Designing a minibinder for a Leptospira YhgA-like protein

The target is a putative transposase from Leptospira, a YhgA-like domain-containing protein.

Target sequence: MSDMTNPHDRLIRETLQDKEDAISFFKNSLPEKVIELLDLNGLELTQSSFISENLKEEQTDLLFQIPLKSGKKANVYLLFEHKSYLDEAVFSQLLGYISAIYKSQYRTDKRYSVVIPFVFYHGERS

Starting binder: MELTPPEALEEFQEAAFRFGKEVSDGKITPLEKNRKLAKELSPRFDFPDAVAEAKALEAEDEQ

Computed backbone of the complex, before any changes:
Amino acid sequence: MSDMTNPHDRLIRETLQDKEDAISFFKNSLPEKVIELLDLNGLELTQSSFISENLKEEQTDLLFQIPLKSGKKANVYLLFEHKSYLDEAVFSQLLGYISAIYKSQYRTDKRYSVVIPFVFYHGERS
Amino acid sequence: MELTPPEALEEFQEAAFRFGKEVSDGKITPLEKNRKLAKELSPRFDFPDAVAEAKALEAEDEQ
């Protein structure tokens, strides 16, 4: 049986494991100008987490690779966030994560692939 | 309630994509991307030290 963590996070993660569901999710969530440049049919989930390599496992994230129509790859970094309010710390945190991903790309590949941040909020709607 | 979390994140996401393409095309560095993001988004977000965050990450590589 699966673990007993946040059920919404688990359901979303399980849904995004299916390629067709992930494609549909990004089509409805990313800006149209971004979608126009992507070949969504080539979407791949690369691994469970980039952040666990650099941070504690208390954060949940997913990294997808989606080809650009130009032939290069884009990386969509999805972070699950349990807060429903605007938090300056989350934006600074995202800038740090994006920068770390670009550094890792250059260290490994000697080039950069665009990184698109995505945050999924579990808002309390009270 | 002028900005909601989804709208604020969409603006951040669109700008990050635009400047990220410039990084991917070799036109700017990731540090320059952070500076451009902070400059474009500061009226809507409070990014007091986005450049400092990027420099802190670069300093880790210099050890």

All structures and binding changes here are computed rather than measured, and reflect how a prediction rates each variant's interface.

1. Q: Is the binder with S24D and F47M better, worse or tied with the starting design? A: Worse, by prediction. The substitutions add a negative charge to helix 1 and remove an aromatic ring from a loop. Neither design is placed reliably on the target, so contacts cannot explain the difference. The starting design remains the template, the best so far and the base for further substitutions.

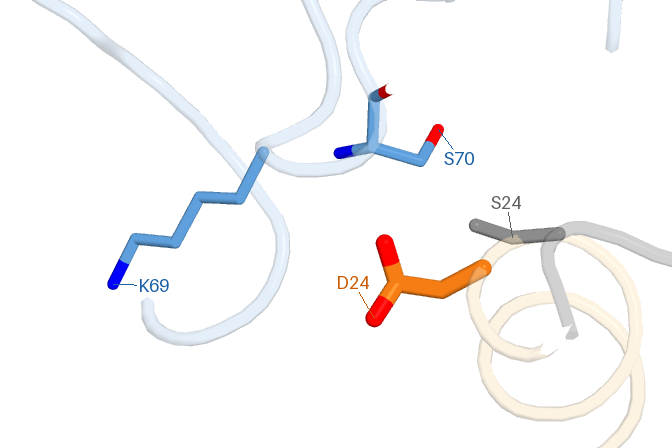
S24D near target K69 and S70, with the old binder laid onto the new pose, the old side chain gray, the new one orange and target residues blue. Each close-up shows one of several predicted models, with close polar atoms joined by dashes; the text counts only contacts that most of the models share.

2. Q: Do F12P and P30A make the binder less effective? A: Yes, it is predicted to be less effective. Again there is no dependable pose to read. Proline lacks the backbone NH that a helix uses for hydrogen bonding, so F12P may disturb helix 1, though its effect cannot be separated from that of P30A.

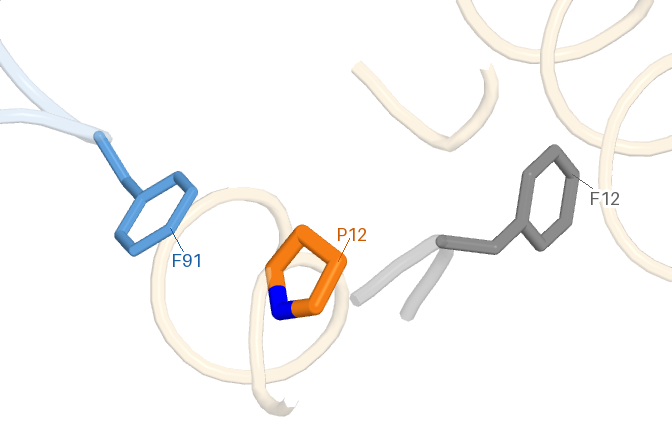
F12P near target F91, with the old binder laid onto the new pose.

3. Q: How do P5S, Q13V, V23A and D46N rate as a modification? A: Most likely harmful to predicted binding. Three fall in helix 1 and one in a loop. With the binder's placement still uncertain, none can be singled out, and all are discarded.

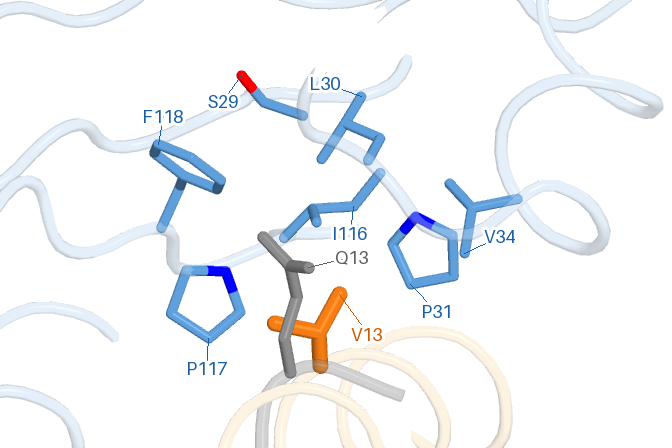
Q13V with target residues including P31, V34, I116 and F118.

4. Q: Any binding penalty from L9S and Q13A? A: None; the prediction is a bonus. A defined pose appears for the first time. Binder S9 touches target F91 and V119 and hydrogen bonds to the V119 backbone, while binder A13 rests against target F118. Both new side chains are smaller, which plausibly lets helix 1 lie close to the target's strand. This candidate becomes the template.

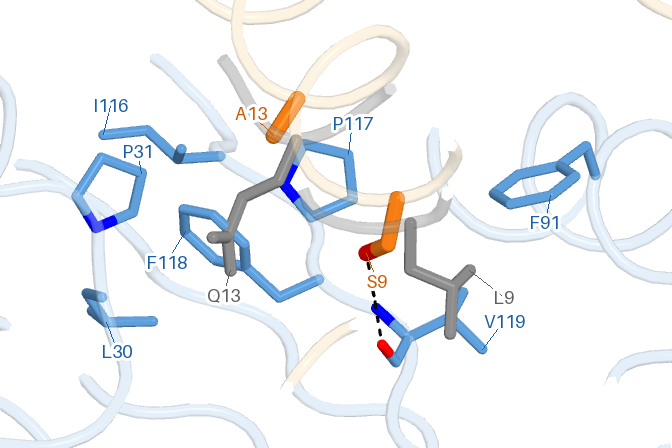
L9S and Q13A with target residues including F91, F118 and V119.

5. Q: Better, worse or a tie for L3N with S9M? A: Worse in the prediction, and the pose becomes uncertain. In the template, binder L3 lies against target F80 and F120, and its backbone hydrogen bonds to target S29. Asparagine is a poor match for those rings. Methionine at 9 is bulkier than serine and has no hydroxyl to offer the target's V119 backbone. Either change could be responsible.

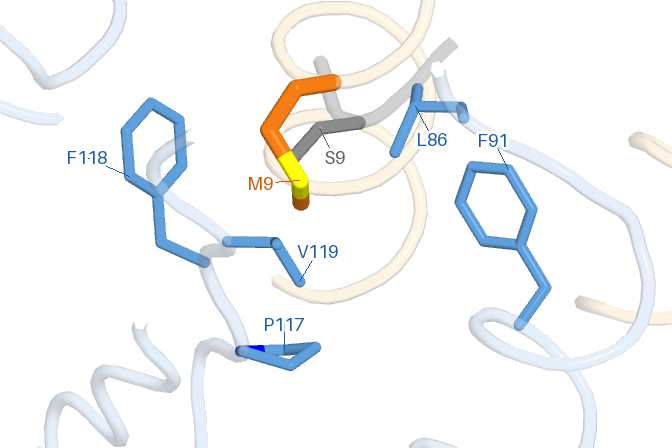
S9M with target L86, F91, P117, F118 and V119.

6. Q: Do L3I and F12W leave the binder less effective? A: Yes, far less effective as modelled, with no reliable placement. The template's F12 sits in a hydrophobic patch formed by target F91, L94, I98 and P117. Tryptophan may be too large for it, although the altered branching at binder position 3 could also contribute.

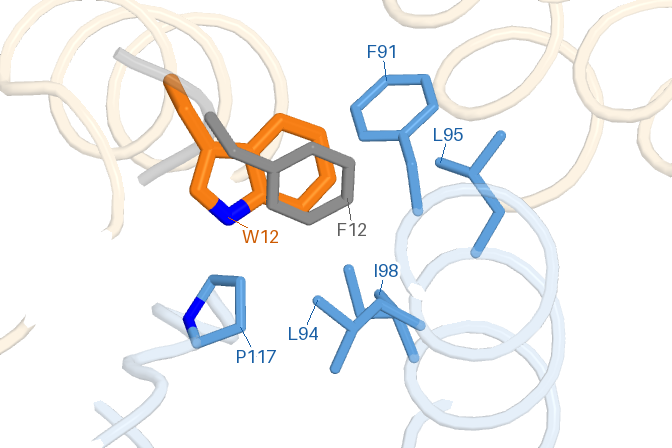
F12W with target F91, L94, L95, I98 and P117.

7. Q: How should F17L with N34I be rated? A: Probably harmful, the prediction says. Binder F17 touches target L37, V114 and I116, and the smaller leucine no longer reaches V114. Binder I34 keeps the contact with target L95 but gives up asparagine's hydrogen bond to target S99. Binder K33 gains hydrogen bonds to target Y102 and the V115 backbone, apparently without making up the loss. The template stays.

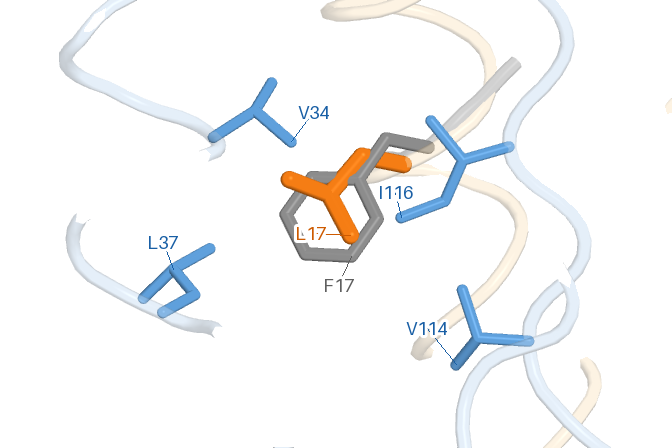
F17L with target V34, L37, V114 and I116.

8. Q: Is there a binding cost to F12L and S24W? A: Yes, a large predicted cost, and the pose is no longer trustworthy. Leucine offers less surface than phenylalanine to the patch around target F91 and L94. Binder S24 hydrogen bonds to the backbone of target Y112, and tryptophan replaces that small hydroxyl with a bulky ring system. Both are plausible causes.

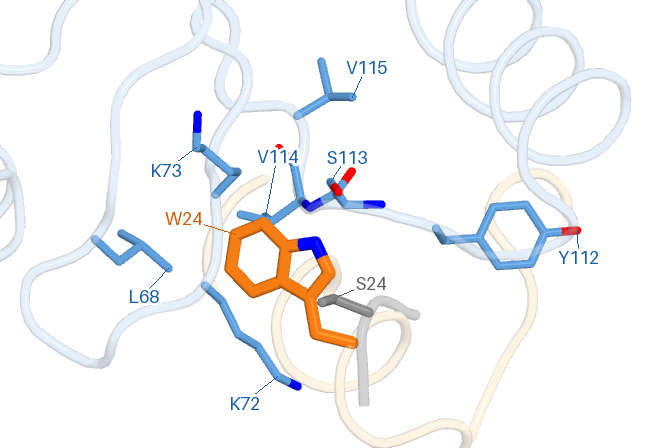
S24W near target K72, Y112 and V114, with the variant laid onto the earlier design's pose.

9. Q: Does the candidate with L3R, P6I, F17L and L57N come out better, worse or tied? A: Far worse by prediction, with no settled position on the target. All four original residues make contacts: binder L3 with target F80 and F120, P6 with target Y121, F17 with the patch around target I116, and L57 with target S99. Turning two leucines polar may remove useful nonpolar surface, but the blame cannot be divided.

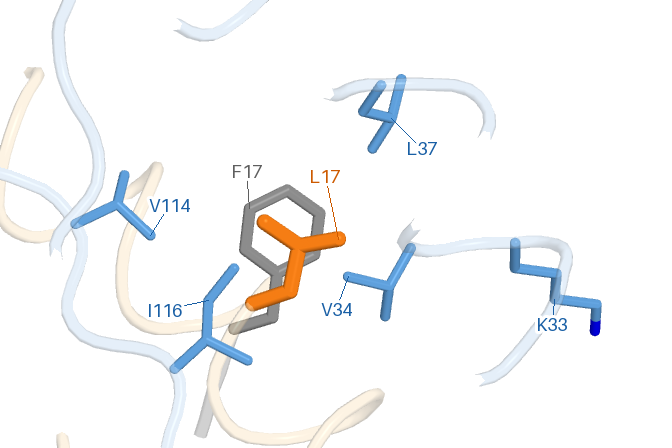
F17L with target K33, V34, L37, V114 and I116.

10. Q: Do P30Q and F47P reduce the binder's effectiveness? A: Yes, the computed drop is large, and the docking becomes unreliable. Binder P30, in helix 2, leans on target Y112, while the loop residue F47 meets target F91 and S92. Glutamine gives up a ring-against-ring contact, and proline at 47 removes an aromatic side chain while restricting the loop. Either could undermine the fit.

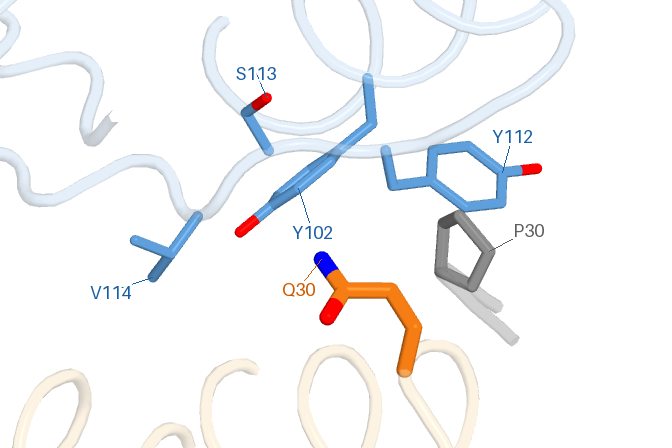
P30Q near target Y102 and Y112, with the variant laid onto the earlier design's pose.

11. Q: What is the verdict on E10R and D49Q? A: Most likely beneficial for predicted binding. Binder R10 touches target P31 just as glutamate did, and Q49 in helix 3 grazes target S92, where aspartate had no lasting contact. Binder A13 picks up target P31 and F17 picks up target L68, while F12 loses target I98. Removing two negative charges may help, but these modest changes do not clearly explain the gain. This is the new template.

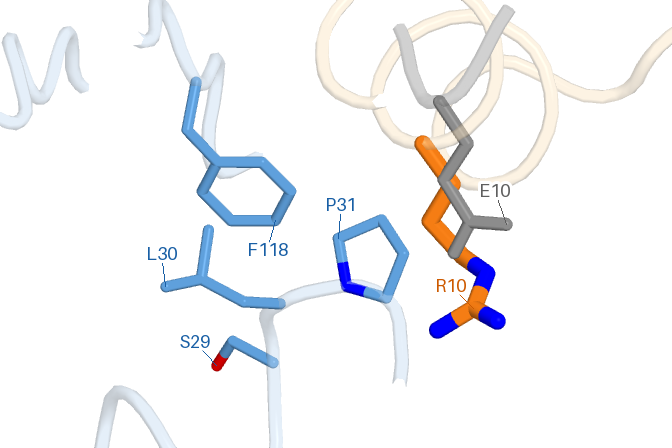
E10R with target S29, L30, P31 and F118.

12. Q: Do R10K, F17M, D25N and E53T carry a binding penalty? A: No, they bring a predicted bonus. Binder T53 sits against target S92 and hydrogen bonds to it, whereas glutamate only brushed target G96. Nearby, the backbones of binder Q49 and A50 gain hydrogen bonds to target E88, so a better seating of helix 3 may be the reason. Binder K10 keeps target P31, and N25 trades a salt bridge with target K72 for a hydrogen bond. Binder M17 holds target V34, L37 and I116 but lets go of L68 and V114. All four substitutions enter the template.

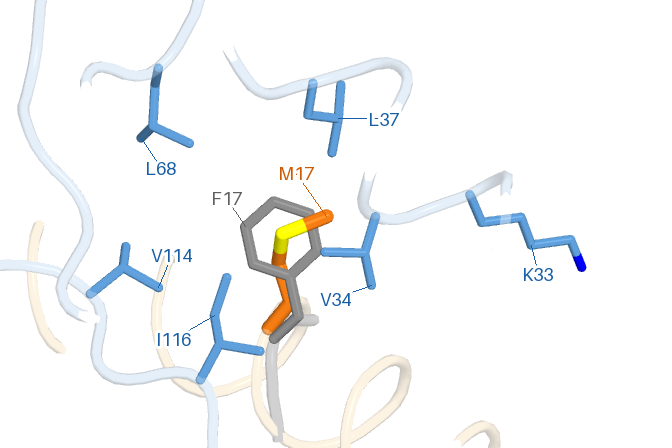
F17M with target residues including V34, L37, L68 and I116.

13. Q: Better, worse or a tie for N34I with K55E? A: Better, as modelled. Binder I34 gives up the hydrogen bond to target S99 but now nestles against target L95, I98 and S99, a largely nonpolar stretch of helix that suits isoleucine. Binder M17 reaches target L68, P5 regains target L86, and K33 hydrogen bonds to target Y102. Position 55 makes no lasting target contact as either residue. N34I therefore looks the likelier contributor, though it also appeared in the losing candidate 7, with different neighbors. Both substitutions are carried forward.

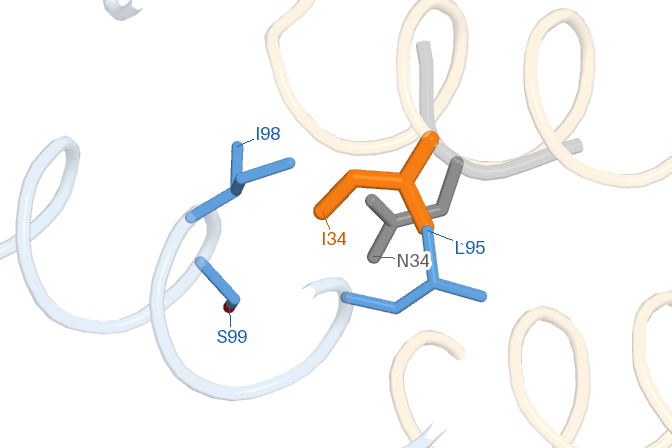
N34I with target L95, I98 and S99.

14. Q: Do M17L and K21F make the binder less effective? A: Yes, much less so in the prediction. Binder L17 keeps target L37 and I116 but loses V34 and L68. Binder F21 presses on target L37, which lysine only skimmed. The pose shifts: binder L3 finds target I12, F25 and F80, while P5 leaves target Y85, L86 and Y121. The added ring and the branched leucine may together push helix 1 out of place.

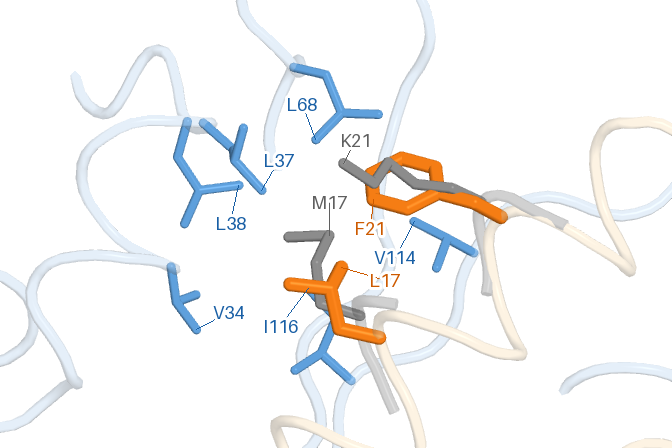
M17L and K21F with target residues including V34, L37, L68 and I116.

15. Q: How do M17L and F47M rate as a change to the binder? A: Most likely harmful, according to the prediction. Leucine at 17 again falls short of target L68. Binder M47 retains target E88 and F91 but loses L86 and D87, and binder L41 and A50 both slip off target F91. Binder L57 gains target S99, yet two hydrophobic clusters are thinner, which probably outweighs it.

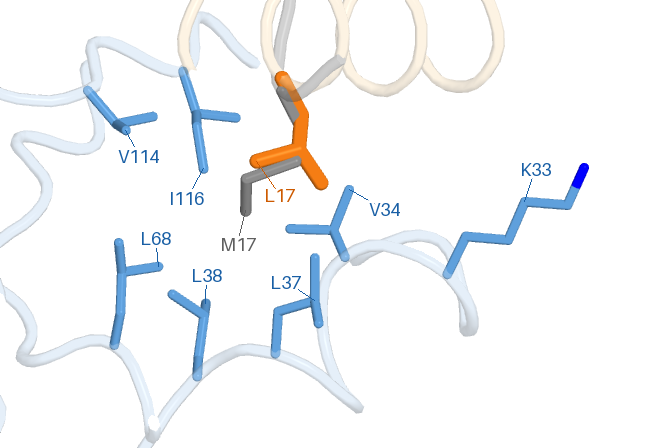
M17L with target residues including V34, L37, L68 and I116.

16. Q: Any binding penalty from M17Q and L57M? A: Yes, a large predicted penalty. Glutamine puts a polar amide into a greasy patch, keeping target L37 and I116 but losing V34 and L68. Binder L57 lay against target L95 and G96, whereas methionine merely grazes target S99. Binder Q49 and T53 also stop resting against target E88 and S92, respectively, suggesting that helix 3 has loosened.

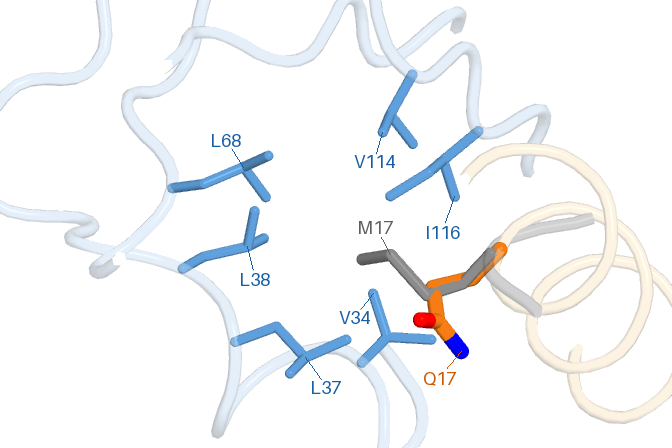
M17Q with target residues including V34, L37, L68 and I116.

17. Q: Is the candidate with F12M, M17L, F45I and T53M better, worse or tied? A: Far worse by prediction, with no credible pose. Binder F12 and F45 both touch target F91, and both rings are removed. Methionine at 53 cannot supply threonine's hydroxyl to target S92, and position 17 is shortened again. Any of these could contribute.

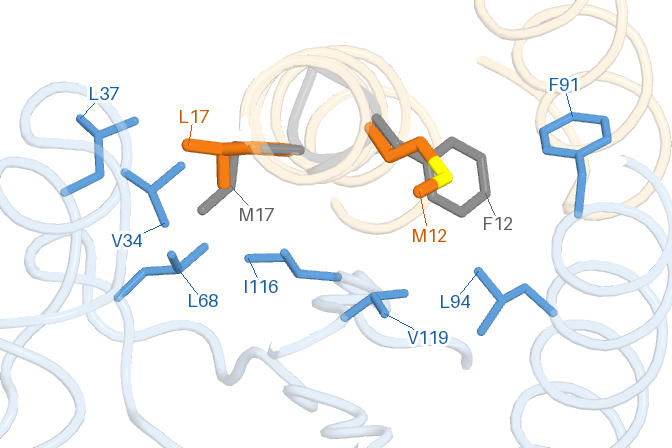
M17L and F12M with target residues including V34, L37, F91 and L94.

The best design overall is candidate 13, which has a confidently modelled interface and is predicted to be far better than the start. It carries L9S, E10K, Q13A, F17M, D25N, N34I, D49Q, E53T and K55E.

Final binder: MELTPPEASKEFAEAAMRFGKEVSNGKITPLEKIRKLAKELSPRFDFPQAVATAEALEAEDEQ

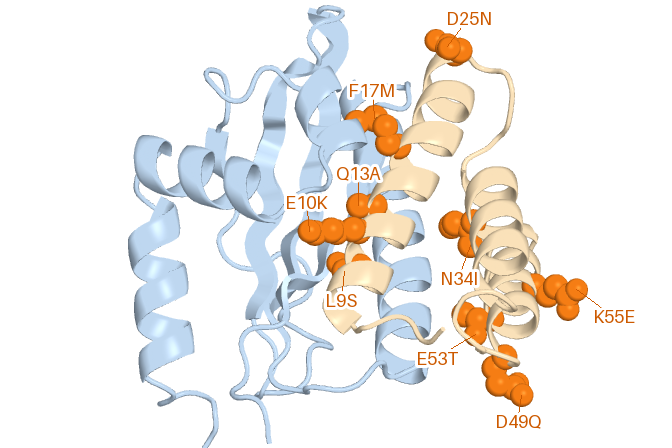
The final complex, with the target pale blue, the binder pale orange and side chains that differ from the start as orange spheres.

So what does this target want? Every candidate combined substitutions, so preferences at single positions are inferences. Along helix 1, the predictions favor small residues at binder positions 9 and 13, with serine at 9 hydrogen bonding to the target's V119 backbone. They favor phenylalanine at 12, against target F91, L94, I98 and P117. At 17 they favor a hydrophobic side chain with reach, methionine or phenylalanine, for the patch of target V34, L37, L68 and I116.

Elsewhere, the favored design surrounds target F91 with binder L41, F45, F47 and A50, and covers target L95 with binder I34, L37 and L57. Binder P5 meets target Y85, L86 and Y121, while V23 and P30 meet target Y102 and Y112. Polar contacts complete the fit: binder T53 to target S92, the backbone at binder 49 and 50 to target E88, binder K33 to target Y102, binder N25 to target K72, and binder D61 to target K103.

The predictions argue against replacing the binder's F12 or F47, putting leucine or glutamine at 17, restoring bulk at 9, adding large aromatics at 21 or 24, or changing L3, P30 or L57. Every candidate that did any of these fared worse than its template.